Side-chain variants of a minibinder against a Mucilaginibacter BACON domain-containing protein

Target sequence: MKKIIFLSLFTLLTIFTFSCKKSNSHTVKYTIQGTAKSAVTYVDGNGNTQNVTGADASWTTSFASTEHGLALKLTVISIDGSNIGGKIFIDGNQTAASNGNSGSVSITATLP

Starting binder sequence: SRPALVRYVVEMLRKTKLSEALIQFAQNASDENLIEVAFLFAEVLDKKGMHDEAAELRRLAQEFKEEVEANQ

Predicted starting complex, target first:
Amino acid sequence: MKKIIFLSLFTLLTIFTFSCKKSNSHTVKYTIQGTAKSAVTYVDGNGNTQNVTGADASWTTSFASTEHGLALKLTVISIDGSNIGGKIFIDGNQTAASNGNSGSVSITATLP
Amino acid sequence: SRPALVRYVVEMLRKTKLSEALIQFAQNASDENLIEVAFLFAEVLDKKGMHDEAAELRRLAQEFKEEVEANQ
């Protein structure tokens, strides 16, 4: 009787521990560099394209996603044609960056 | 109209020699984003001393904005 109860408890605990390992959430952050107002296009946490116009140098956005292989993209276009840049961070690590030598940039990354 | 606004934005972007990427953005933008970019670009034209061009751009952008709102 007691041995059967212990085996049942151990099996239940093992199932529970396997079920708890499925959450791999990552934080994505987009930043821009430059002083000009810009048109910004980016891929959000749902894989949808979002557009922001009139973004200034302090513009940033962030979101969490669990989608393995999500294709991230940031496009930044300065309205006055001055040099601008962009960066993509995953979990605080810079994973993509522009060289900042153009009035427009497009950079990509992949969510692990 | 959207074609009239786009044509003028492209013409002014070529005249100011700004960015081919912004031309492509304007041609493919949503109605709302095109309107907002047009008003922002008018400010750029004013800063360059192109005040008549800025005024015409604002007139076209406002006209299209009203057309979009009327069709909602």

The site on the target, a BACON domain-containing protein from Mucilaginibacter, comprised strands bearing Ala39, Asn51, Thr53, Ile77 and Ser104, together with loop residues Lys37, Ile79 to Gly81, Ser102 and Gly103. The 72-residue starting binder met it with a loop and two helices. Leu18 in the binder's loop rested on target Asp80. From helix 2, Ala21, Leu22 and Phe25 gathered around target Ile77. From helix 3, Asn33, Glu36 and Val37 touched target Thr53, while Val37, Leu40 and Val44 lay against target Ile79.

All structures and binding outcomes described here were computed, and none was measured experimentally. Each variant was made from, and compared with, the best design up to that point, termed the incumbent.

E36L made predicted binding far weaker than that of the starting design. Binder Glu36 had packed against target Thr53 and formed a hydrogen bond with it, whereas the leucine variant could not be placed reliably on the target. Leucine cannot accept a hydrogen bond from a threonine hydroxyl, so a preference for a polar side chain here was a plausible inference. The edit was dropped.

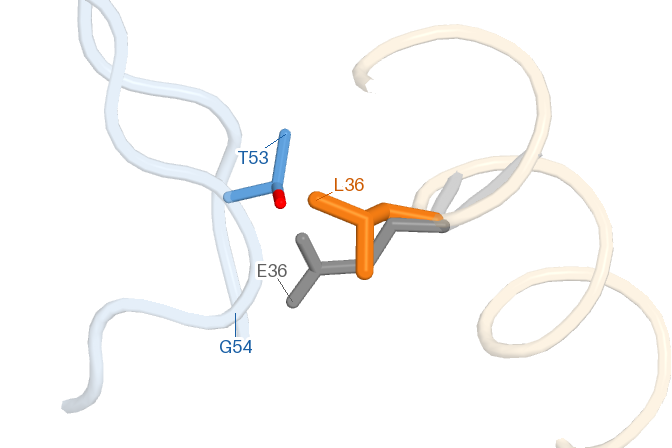
E36L near target Thr53 and Gly54, with the variant laid onto the earlier design's pose (old side chain gray, new side chain orange, target residues blue). In every panel, a dashed line is a polar contact in that particular model; the discussion ignores those that don't recur across predictions.

With L18M, predicted binding was stronger. Methionine lay against target Asp80 from the binder's loop, as leucine had, and elsewhere binder Asn33 gained a hydrogen bond to target Thr53. The flexible, unbranched side chain may have let the binder settle more favorably, although the unchanged contact at position 18 did not itself explain the gain. This variant became the incumbent.

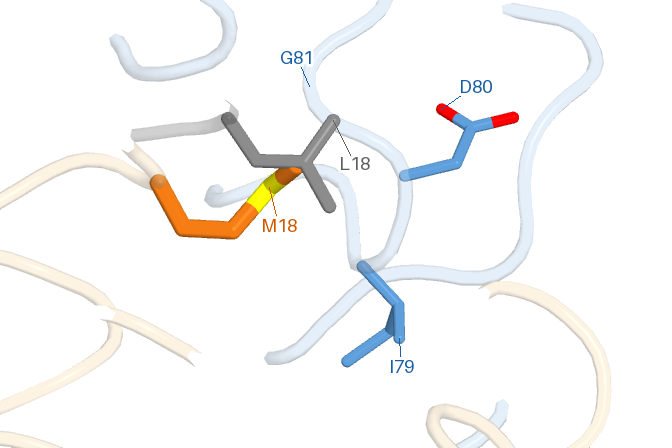
L18M beside target Ile79, Asp80 and Gly81.

The edit L22I led to much weaker predicted binding and was not kept. In helix 2, binder Leu22 had bridged the hydrophobic side chains of target Ile77 and Ile79; with isoleucine, no dependable bound arrangement emerged. Isoleucine is the same size but branches closer to the backbone, which suggested that shape mattered here as well as hydrophobicity.

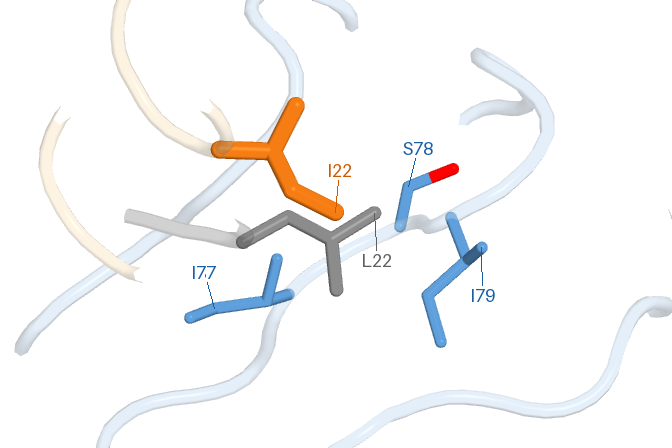
L22I with target Ile77, Ser78 and Ile79.

V9L+F25Y gave stronger predicted binding, and both edits were carried forward. Binder position 9, in helix 1, had no consistent contact with the target before or after. In the incumbent, Phe25 had covered target Ala39, Asn51, Thr53 and Ile77. Tyrosine kept the packing on Ala39, Asn51 and Ile77 and formed a hydrogen bond to Thr53, while binder Glu36 lost its own bond to that residue, showing that the Glu36 bond was dispensable in this setting. A ring bearing a hydroxyl plausibly suited this partly polar surface, but neither edit was tested alone, so the gain could not be assigned to one of them.

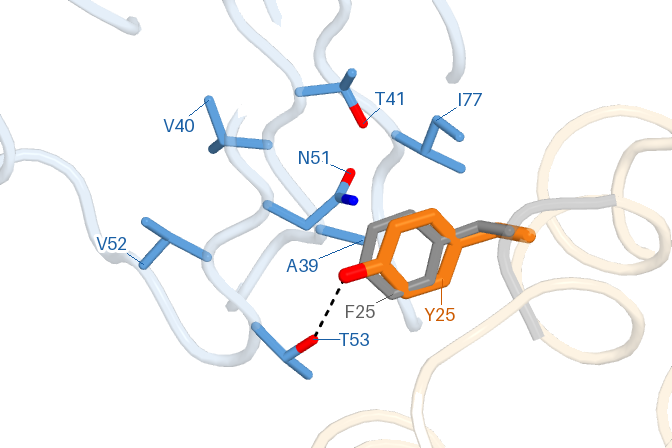
F25Y among target Ala39, Val40, Thr41, Asn51, Val52, Thr53 and Ile77.

Predicted binding was stronger after S19F, which joined the incumbent. Ser19 in the binder's loop had only grazed target Ile77 and Ser104. Phenylalanine lay across target Gly81, Gly103 and Ser104, although binder Tyr25 no longer reached target Ile77. Glycines leave the backbone exposed, and the ring probably found a flat surface there that serine was too small to cover.

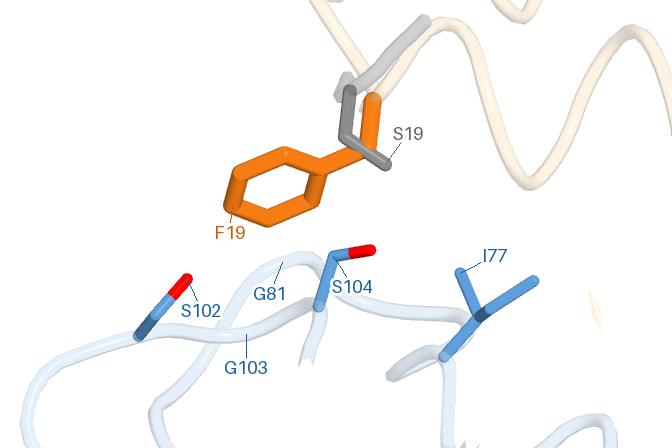
S19F with target Ile77, Gly81, Ser102, Gly103 and Ser104.

For Y25Q+V44R, predicted binding was far weaker, and neither edit was retained. Binder Tyr25 had packed on target Ala39 and Asn51 and bonded to Thr53, while binder Val44 in helix 3 had touched target Ile79 and Asp80. The variant's position on the target was uncertain. Loss of the ring, a long charged side chain beside the hydrophobic Ile79, or both could have been responsible.

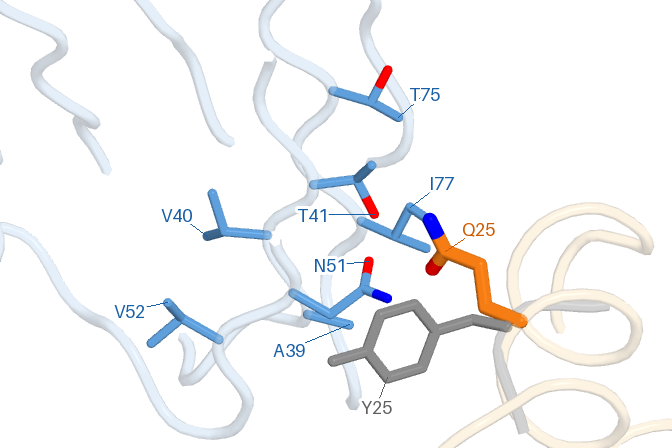
Y25Q laid onto the earlier design's pose, with target Ala39, Val40, Thr41, Asn51, Val52, Thr75 and Ile77.

L40P weakened predicted binding greatly, leaving the incumbent unchanged. Binder Leu40 had contacted target Lys37 and Ile79, and proline retained only Ile79. Other binder residues were also affected: Phe19 exchanged target Ser104 for Ser102, Tyr25 exchanged target Asn51 for Ile77, and Val44 lost target Ile79. Proline lacks the backbone amide hydrogen that a helix relies on, so distortion of helix 3 may have compounded the loss of reach.

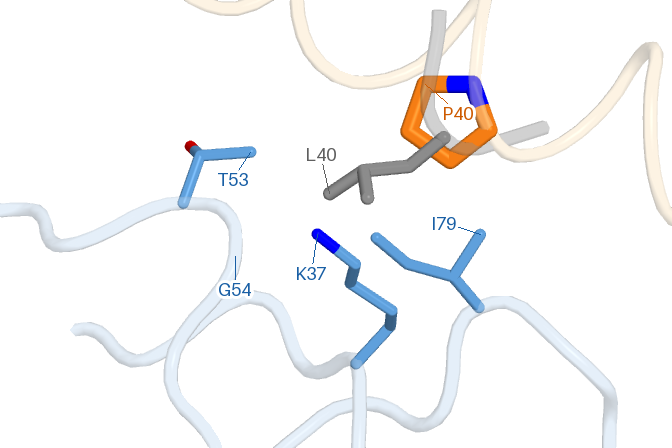
L40P near target Lys37, Thr53, Gly54 and Ile79.

The F19N variant was predicted to bind much more weakly and was set aside. Where binder Phe19 had covered target Gly81, Gly103 and Ser104, asparagine made only glancing contact with Ser102 and Ser104. As with the original serine, a small polar side chain appeared unable to supply the broad surface of the ring.

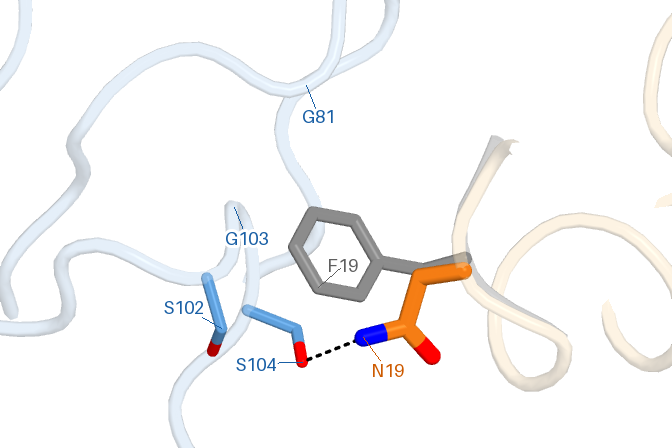
F19N beside target Gly81, Ser102, Gly103 and Ser104.

Y25M resulted in far weaker predicted binding, so tyrosine stayed. No reliable complex was obtained to compare with the contacts of binder Tyr25 on target Ala39, Asn51 and Thr53. Methionine is sizeable and hydrophobic but has neither a flat ring nor a hydroxyl, suggesting that nonpolar bulk alone was insufficient over these strands.

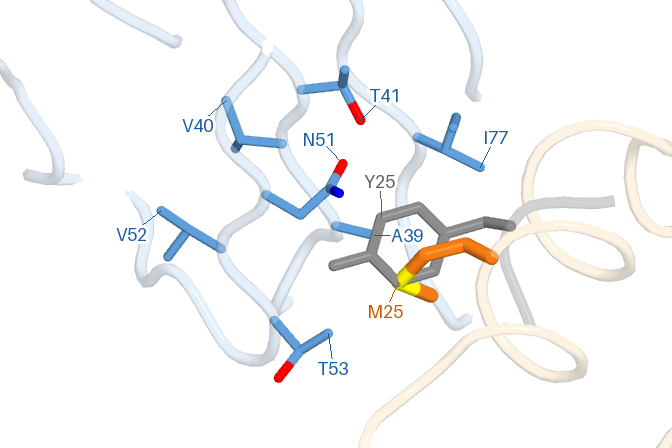
Y25M with target Ala39, Val40, Thr41, Asn51, Val52, Thr53 and Ile77.

With Y25I, predicted binding was also much weaker, and the edit was discarded. Isoleucine still touched target Ala39 but lacked tyrosine's packing on Asn51 and hydrogen bond to Thr53, and binder Phe19 lost contact with target Gly81. The shorter, branched side chain probably could not span the strands. A preference for an aromatic ring was consistent with every residue tried at position 25.

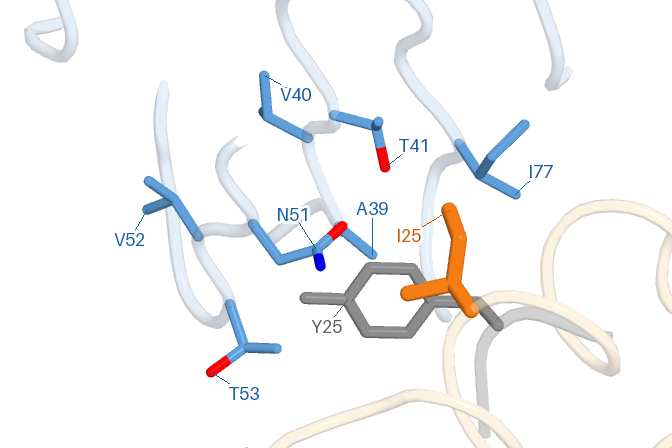
Y25I among target Ala39, Val40, Thr41, Asn51, Val52, Thr53 and Ile77.

V44G left predicted binding far weaker than the incumbent's and was not adopted. Binder Val44 had rested against target Ile79 and Asp80, whereas glycine made no lasting contact. Removing the side chain likely uncovered part of Ile79, and glycine's flexibility may also have loosened helix 3.

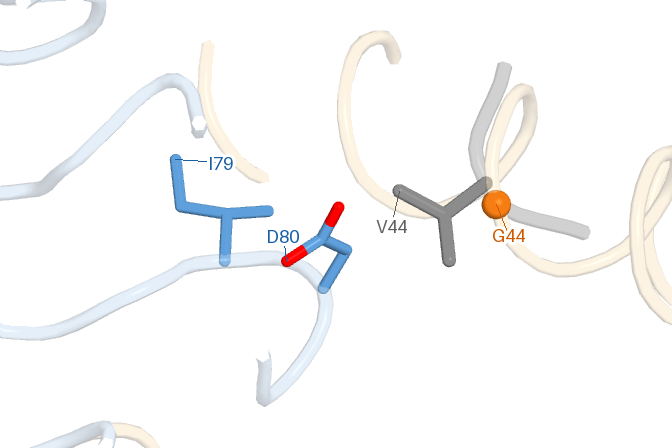
V44G beside target Ile79 and Asp80.

After E11K, predicted binding was essentially unchanged. Neither glutamate nor lysine at this position in the binder's helix 1 engaged the target consistently, which probably explained why reversing the charge mattered so little. The incumbent kept Glu11.

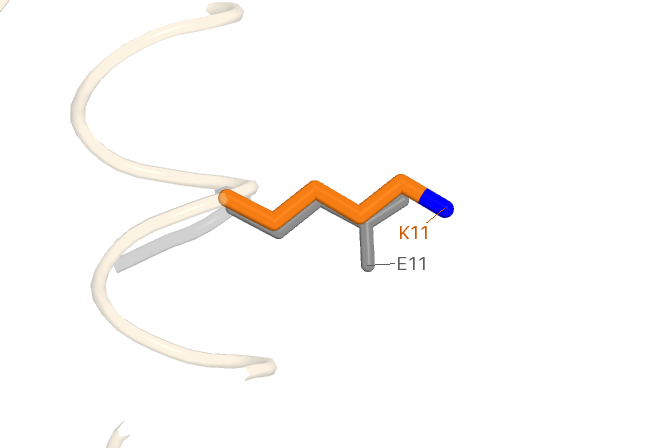
E11K, with no target residue close enough to be drawn.

M18Y produced much weaker predicted binding, and methionine was retained. Binder Met18 had touched only target Asp80. Tyrosine packed against target Ile79, Asp80 and Gly81 and formed hydrogen bonds to their backbone, so the contacts did not explain the result. The rigid ring may have carried a cost in strain or in burial of polar groups that leucine and methionine avoided.

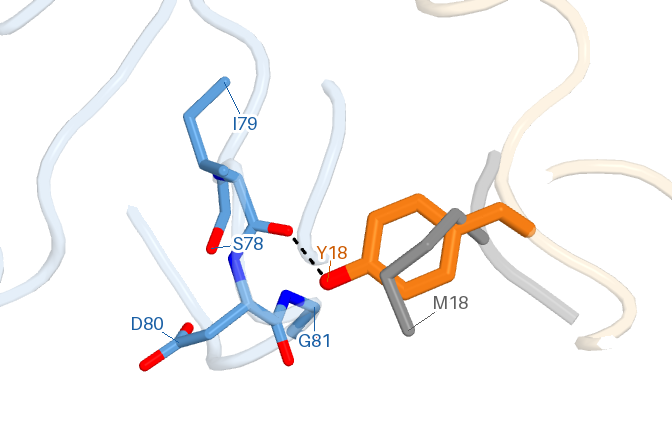
M18Y with target Ser78, Ile79, Asp80 and Gly81.

Predicted binding for F19D was far weaker, and the incumbent stood. In place of the ring's packing on target Gly81, Gly103 and Ser104, aspartate merely brushed Ser102. Binder Asn33 also lost its hydrogen bond to target Thr53, and binder Phe41 lost a contact it had made with target Ile79. The result agreed with serine and asparagine in pointing to a need for a large nonpolar face at position 19.

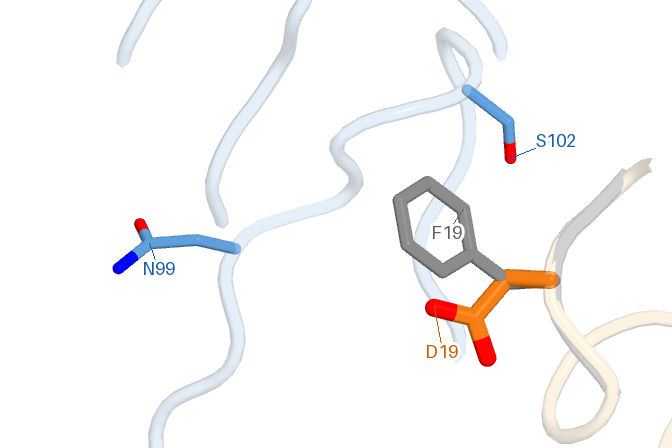
F19D near target Asn99 and Ser102, with the old binder laid onto the new pose.

L40F sharply weakened predicted binding and was dropped. Binder Leu40 had fitted against target Lys37 and Ile79, but the phenylalanine variant had no well-defined placement. The ring may have been too bulky for that space. Taken with proline, this suggested that the position depended on leucine's particular shape and compatibility with a helix.

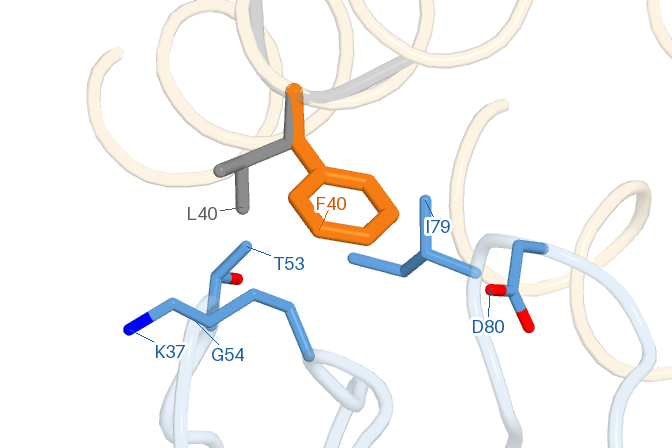
L40F laid onto the earlier design's pose, with target Lys37, Thr53, Gly54, Ile79 and Asp80.

F41R gave far weaker predicted binding and was not carried forward. Binder Phe41, in helix 3, had packed against target Ile79. Arginine instead formed a hydrogen bond to that residue's backbone, and the binder shifted on the target. Its Met18 moved from target Asp80 to Gly103, its Phe19 left target Gly81 and Gly103, and its Tyr25 and Asn28 picked up target Ile77 and Thr49, respectively. The new contacts apparently did not compensate for the lost packing on Ile79 and the glycines.

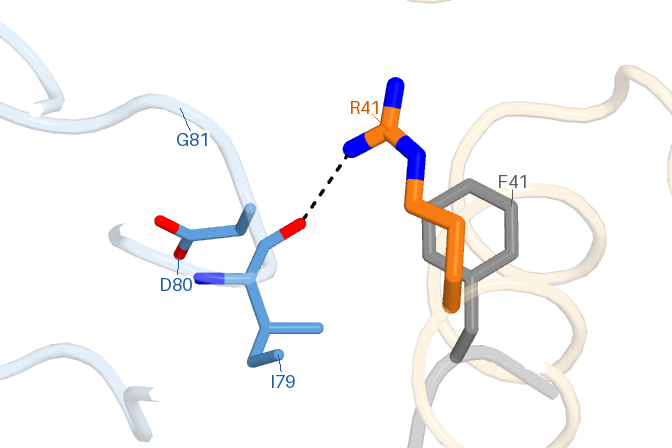
F41R beside target Ile79, Asp80 and Gly81.

The best design overall carried V9L+L18M+S19F+F25Y. Its predicted binding was far stronger than that of the starting design, and its interface was modelled with confidence.

Final binder sequence: SRPALVRYLVEMLRKTKMFEALIQYAQNASDENLIEVAFLFAEVLDKKGMHDEAAELRRLAQEFKEEVEANQ

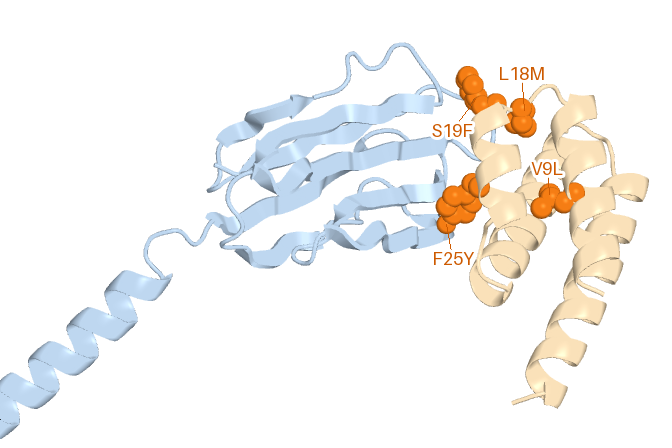
The whole final complex, with the target in pale blue, the binder in pale orange and the side chains that differ from the start as orange spheres.

Taken together, the predictions favored a binder that covered target Ile77 and Ile79 with closely fitting nonpolar side chains, supplied here by Ala21, Leu22, Leu40, Phe41 and Val44. They also favored aromatic rings beside that patch: phenylalanine at binder position 19 over target Gly81, Gly103 and Ser104, and a ring at position 25 over target Ala39, Asn51 and Thr53, where tyrosine's advantage over phenylalanine was seen only together with V9L. At binder position 18, against target Asp80, flexible methionine was preferred to leucine or tyrosine. Target Thr53 was best served by partly polar surroundings, with hydrogen bonds from binder Tyr25 and Asn33 and packing from Glu36 and Val37.

The predictions argued against small polar residues at binder position 19, nonaromatic residues at 25, leucine at 36, arginine at 41, and proline or glycine in place of the helix 3 residues at 40 and 44, respectively. Even hydrophobic exchanges, such as isoleucine at 22 or phenylalanine at 40, were strongly disfavored. Around the target's Ile79 loop, they favored well-matched nonpolar packing over added hydrogen bonds to the backbone.